Design review of a minibinder against a Bacillaceae competence protein

The site on this Bacillaceae competence protein is mostly β-strands and their adjoining loops, where nonpolar side chains lie among acidic and basic ones. The chemical problem is to cover the nonpolar surface with a helical binder of 65 residues while leaving nearby polar groups either water or a partner.

Target sequence, possibly one domain of the protein: MDQLYIEKFLIRRETLCIMPFSNLFGERHAEIVGLEDESVLVKGPPHEVMNDSLQQLGSNLKGAMKGTKKVLGKVSMPPVRLCGLQDMFWFPHKAPFHEDTVWFSLHGIEDVAAIGVNKCAVLLINGKTVHLDISEKLFKNRMARAESYKYRIEKATGRTLTYLYNPPAGFKISE

Starting binder: QIAKKIDEEIEKEALKELEKIEKLNNKKNFTKKDRKKARKLFRELAKQADKKMKKLKKKKKKKKK

Folding the sequences together gives this model.
Amino acid sequence: MDQLYIEKFLIRRETLCIMPFSNLFGERHAEIVGLEDESVLVKGPPHEVMNDSLQQLGSNLKGAMKGTKKVLGKVSMPPVRLCGLQDMFWFPHKAPFHEDTVWFSLHGIEDVAAIGVNKCAVLLINGKTVHLDISEKLFKNRMARAESYKYRIEKATGRTLTYLYNPPAGFKISE
Amino acid sequence: QIAKKIDEEIEKEALKELEKIEKLNNKKNFTKKDRKKARKLFRELAKQADKKMKKLKKKKKKKKK
Repeated sequence: MDQLYIEKFLIRRETLCIMPFSNLFGERHAEIVGLEDESVLVKGPPHEVMNDSLQQLGSNLKGAMKGTKKVLGKVSMPPVRLCGLQDMFWFPHKAPFHEDTVWFSLHGIEDVAAIGVNKCAVLLINGKTVHLDISEKLFKNRMARAESYKYRIEKATGRTLTYLYNPPAGFKISE
Repeated sequence: QIAKKIDEEIEKEALKELEKIEKLNNKKNFTKKDRKKARKLFRELAKQADKKMKKLKKKKKKKKK
């Protein structure tokens, strides 16, 4: 009966996905799947864990999603950036605020395959698999949104750094 | 009903193949070689699942006539 749930969890680079978990009493919580460690149980459904981690980083889930829409335009179920420098881009497999939504690190995905008409399996980089009630095509579309967002952020950052250290017009900033 | 049974059969077979991949991740030191092997097995599972889905859809079309 007395399962220990962490109340405050900070998503790290080694965090691969956050899965919904219902205990024996029907309470909705989250299971954290990490690169090397055993799963950790966290209080509240996955979107609350996402929001709490974003708040600890000075943001929140709604704000992060609005930020993504400013870059990508109108998209449903937008991905979010926790930290671009650490390559931490996350996305939901379905409606972002639904209790049953699984959240994935883009970095943590090795492969995706159909295992049924409206079902897919996601292979994580630690060899574990996650089974979803969504087609491979729809999941890959959401994954592709995260890849596009990452690309645009990296392009903007790389363009800024390239300009400072290697300006195209021969200007030198410093020697 | 028939489409539901076909989907369940495909899923059961896929889960059997996924057990092979899960045996790899029970190793304490999941190496780069283990990751590559898991990907290879996962792609084989994907091919077999796709084959079975196409085969069962053809059977469904024949029965409806």

All structures and outcomes here are computed predictions, and none is an experimental measurement.

At the start, the binder's first helix runs along target I115, K119, T129 and H131, and its connecting loop meets target N126 and G127. The second helix faces the target strand that begins at E110. Replacements are always in the binder, and each mutant is compared with the parent sequence, the best design up to that point.

F42L ranks lower. The phenylalanine, on the second helix, lies across target D111, V112, A113, A121 and L123, whereas the leucine mutant cannot be placed reliably. A broad ring probably covers this alanine-lined patch better than a smaller, branched side chain.

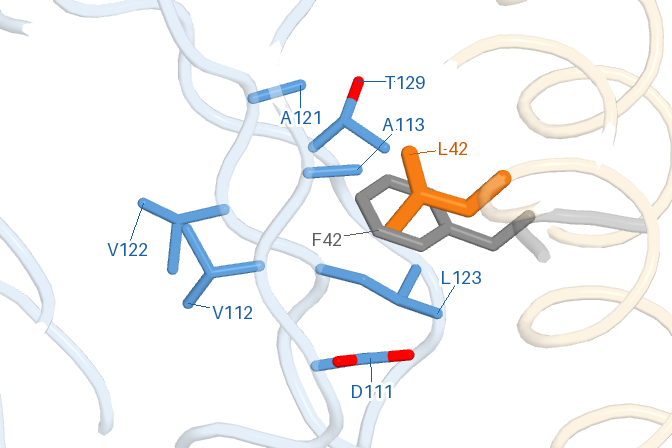
F42L near target A113, A121 and L123, with the old side chain gray, the new one orange and target residues blue. The close-ups each come from a single predicted structure, whose polar contacts are dashed; a bond that most other predictions lack is treated as absent in the text.

With F42K, predicted affinity falls sharply. No dependable binding arrangement emerges, plausibly because lysine both removes the ring and brings a charge to a largely nonpolar patch.

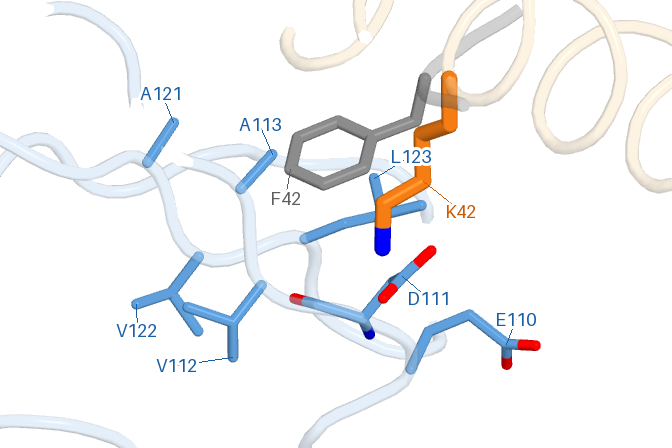
F42K laid onto the parent's pose, with target D111, A113, A121 and L123.

L45M ranks far higher and becomes the parent sequence. Leucine at this second-helix position only grazes target I115, while methionine packs against it, perhaps because its flexible, unbranched chain reaches farther. Elsewhere, binder E22 gains a hydrogen bond to the backbone of target T129, and binder M53 leaves target V117.

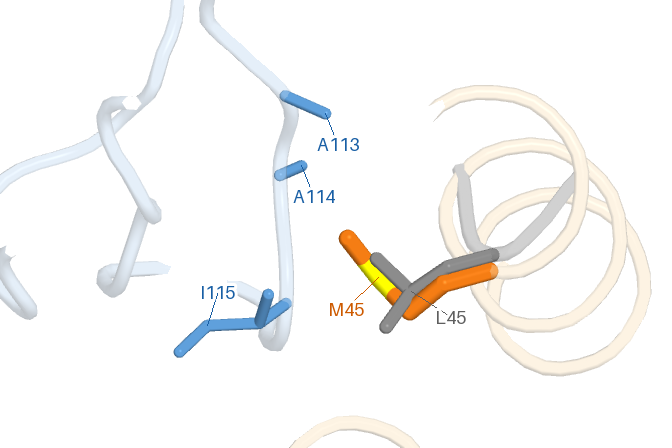
L45M beside target A113, A114 and I115.

D7Q+R39K is predicted to be harmless, but is not kept. On the first helix, glutamine still rests against target V117, without the aspartate's hydrogen bond to its backbone. On the second, lysine preserves the salt bridge to target E110, suggesting that either positive side chain can serve.

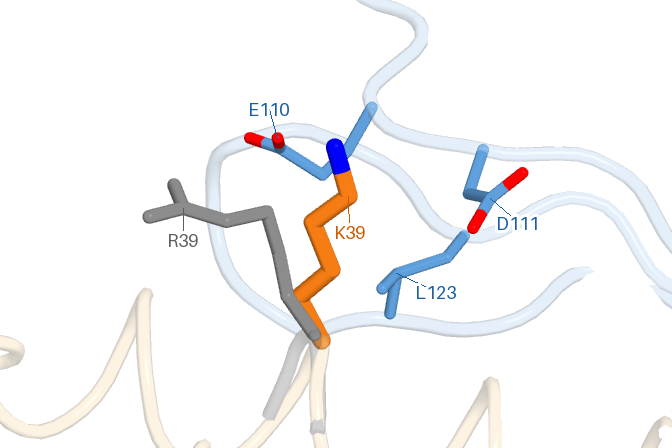
R39K beside target E110, D111 and L123.

F30S lowers predicted affinity. The loop phenylalanine lies against target N126 and G127, where the much smaller serine finds no lasting contact. Binder R35 also loses its hold on target E110 and I125, so the ring may steady this whole end of the interface.

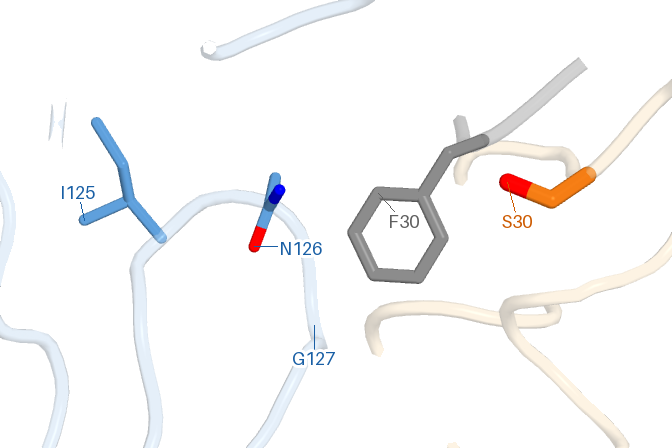
F30S near target I125, N126 and G127.

D7I+E22Y+F30Q ranks far lower. Isoleucine keeps the packing against target V117 but loses the hydrogen bond, and tyrosine gives up the hydrogen bonds from first-helix E22 to target T129. Glutamine trades ring packing for a hydrogen bond to the backbone of target N126. The cost cannot be assigned to any one replacement.

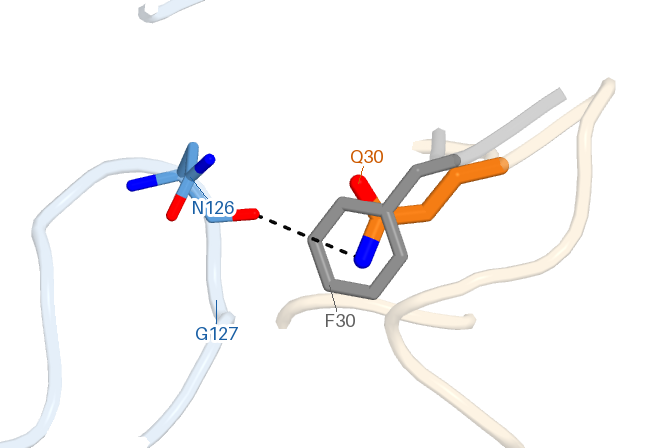
F30Q near target N126 and G127, with the old binder laid onto the new pose.

A38R+F42I+A46E is predicted to be very harmful. Two second-helix alanines that skim target L123 and A113 become larger and charged, and the ring between them disappears. Crowding and lost coverage are both plausible, but the modelled placement is too uncertain to tell.

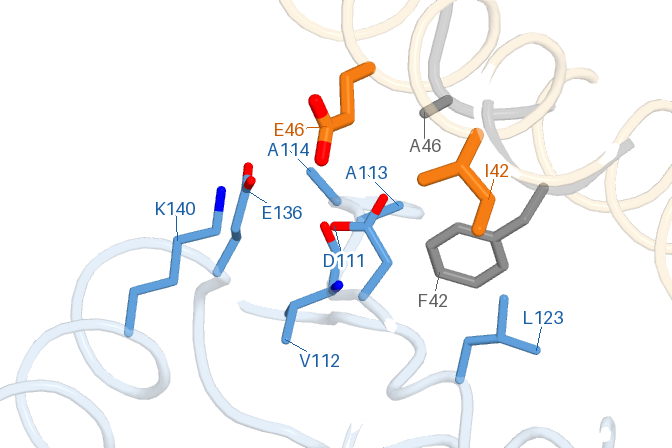
F42I and A46E near target V112, A113, L123, E136 and K140.

For L18Q+K28H+R39W, predicted affinity falls steeply. Glutamine on the first helix hydrogen-bonds to target H131 but loses the leucine's packing against target T129, and the loop histidine drops a faint contact with target D37. Tryptophan touches target E110, L123 and I125 at the expense of a salt bridge. Binder E22 also loses its bonds to target T129, and the new packing apparently cannot offset these losses.

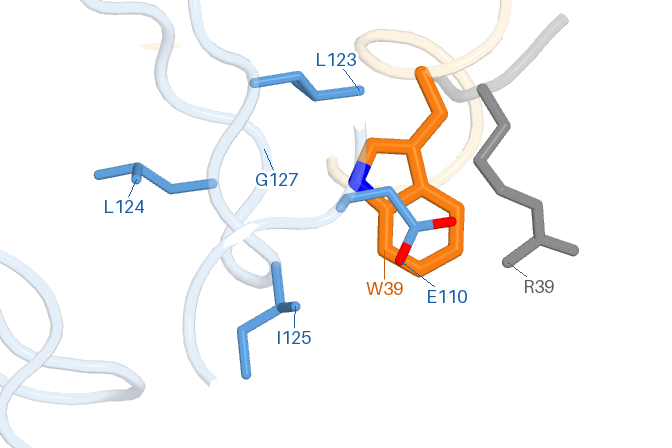
R39W beside target E110, L123 and I125.

E11D+L15A+E22D leaves the ranking about level, and the parent sequence stays. On the first helix, D11 retains the salt bridge to target K119, while A15 and D22 let go of target H131 and T129, respectively. The binder shifts, and its N25 bonds to the backbone of target T129, which may compensate.

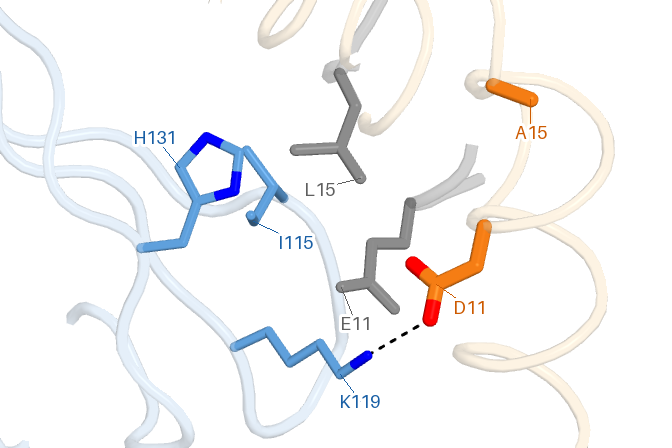
E11D and L15A with target I115, K119 and H131.

A14Y+R35I+F42L ranks much lower. Tyrosine loses the first-helix alanine's contact with target I115, and isoleucine on the second helix exchanges a salt bridge to target E110 for packing. Leucine reaches target D111 and A113 but misses V112, A121 and L123. That fits the result for F42L alone, though the other replacements may contribute.

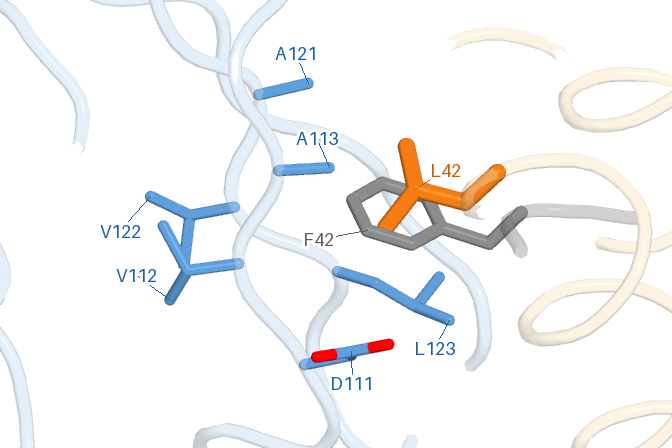
F42L with target D111, V112, A113, A121 and L123.

R39Q+F42S brings a large fall in predicted affinity. It removes both a charge that pairs with target E110 and the ring over the neighbouring patch. The mutant has no trustworthy pose, and the two effects cannot be separated.

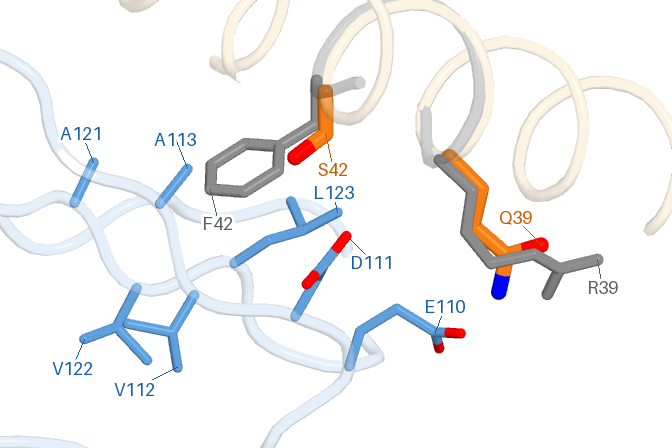
R39Q and F42S laid onto the parent's pose, near target E110, A113 and L123.

D7E+F30Y is predicted to be helpful, and both replacements enter the parent sequence. Glutamate touches target V117 without the backbone hydrogen bond, and tyrosine keeps an aromatic ring against target N126 and G127. Binder L18 gains contact with target A121, but it does so in lower-ranked mutants too, so the contacts do not clearly explain the gain.

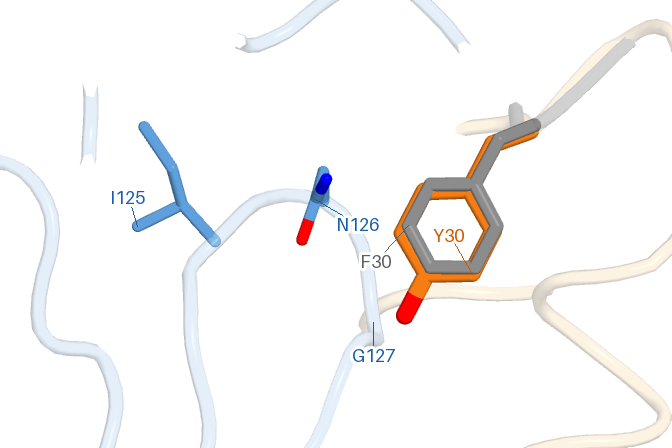
F30Y beside target I125, N126 and G127.

I21M ranks far lower. The first-helix isoleucine brushes target L123, G127 and T129, while methionine brushes only T129. Binder E22, N25 and Y30 each lose a contact nearby, suggesting that the branched side chain helps position its neighbours despite making little contact itself.

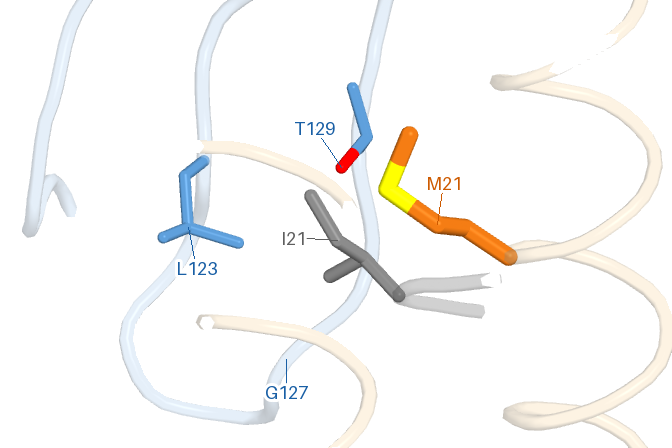
I21M near target L123, G127 and T129.

With L15S+A49E, predicted affinity is essentially unchanged, and neither replacement is kept. Serine gives up the leucine's packing against target H131, and glutamate on the second helix only skims target A114 and I115. Binder D50 ends up near the like charge of target E136, with no evident net cost.

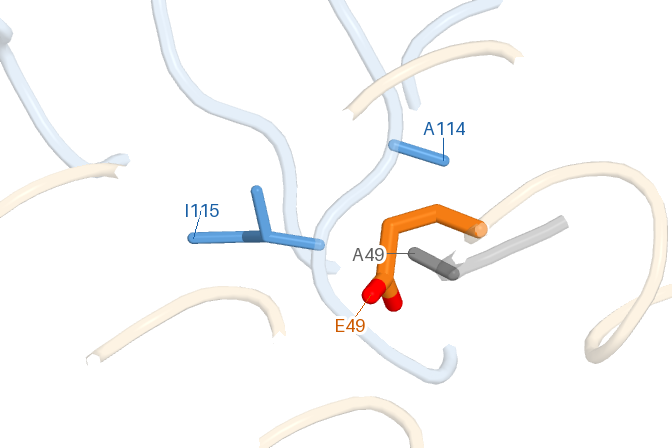
A49E near target A114 and I115.

F42V is predicted to be harmful. Of the patch that phenylalanine spans, valine reaches only target L123, and binder R43 loses its hydrogen bond to the backbone of target V112. Nonpolar character alone seems insufficient here.

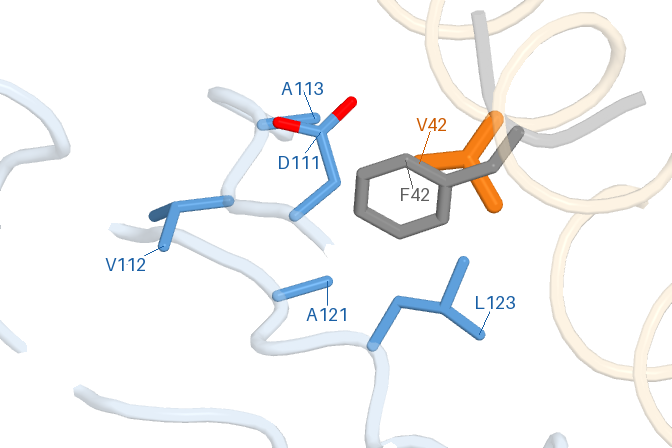
F42V with target D111, V112, A113, A121 and L123.

Predicted affinity rises with N25G+K54A+K65Q, and all three replacements are carried forward. Asparagine, late in the first helix, packs against target G127 and K128, which glycine only grazes. Binder E22 gains packing against target T129 and a hydrogen bond to target H131, and binder N26 bonds to target K128. Glycine may make room for these neighbours. Positions 54 and 65 have no lasting target contact before or after, but a contribution from them cannot be excluded.

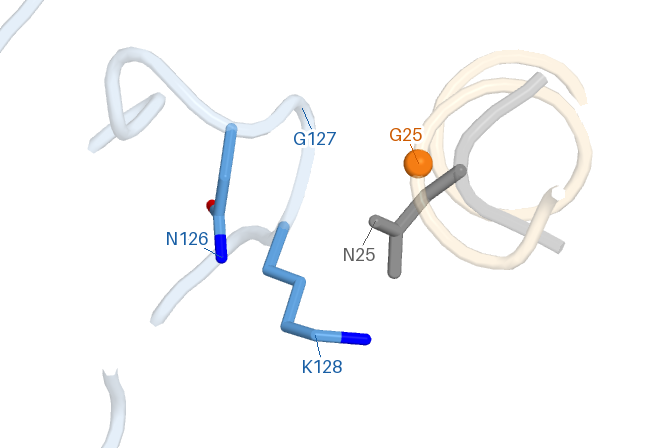
N25G beside target N126, G127 and K128.

The best design overall carries D7E+N25G+F30Y+L45M+K54A+K65Q. It ranks far higher than the start, and its interface is predicted with confidence.

Final binder: QIAKKIEEEIEKEALKELEKIEKLGNKKNYTKKDRKKARKLFREMAKQADKKMAKLKKKKKKKKQ

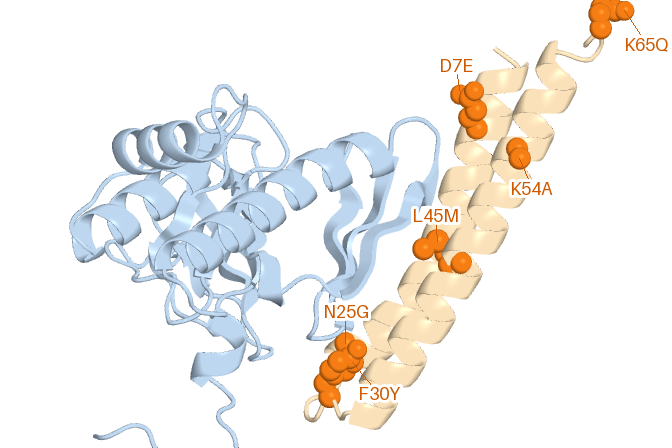
The final complex, with the target pale blue, the binder pale orange and side chains that differ from the start as orange spheres.

The predictions favor a binder with a broad aromatic ring at position 42, spanning target D111 to A113, A121 and L123, and methionine at 45 reaching target I115. They also favor phenylalanine or tyrosine at 30 against target N126 and G127, and isoleucine at 21. These four positions have the clearest evidence, since each is tested by a single replacement.

Around them, the favored design keeps nonpolar A14 and L18 against target I115, positive side chains at 35, 39 and 43 facing target E110 and D111, and an acid at 11 facing target K119. Binder E22 and N26 supply hydrogen bonds to target K128, T129 and H131, with glycine at 25 between them. These preferences are less certain, resting on contacts and combined replacements. Binder positions 7, 15 and 49 appear tolerant.

The predictions argue against a smaller or charged side chain at 42, serine at 30 and methionine at 21. More tentatively, they disfavor combinations that give up salt bridges or hydrogen bonds for extra nonpolar bulk.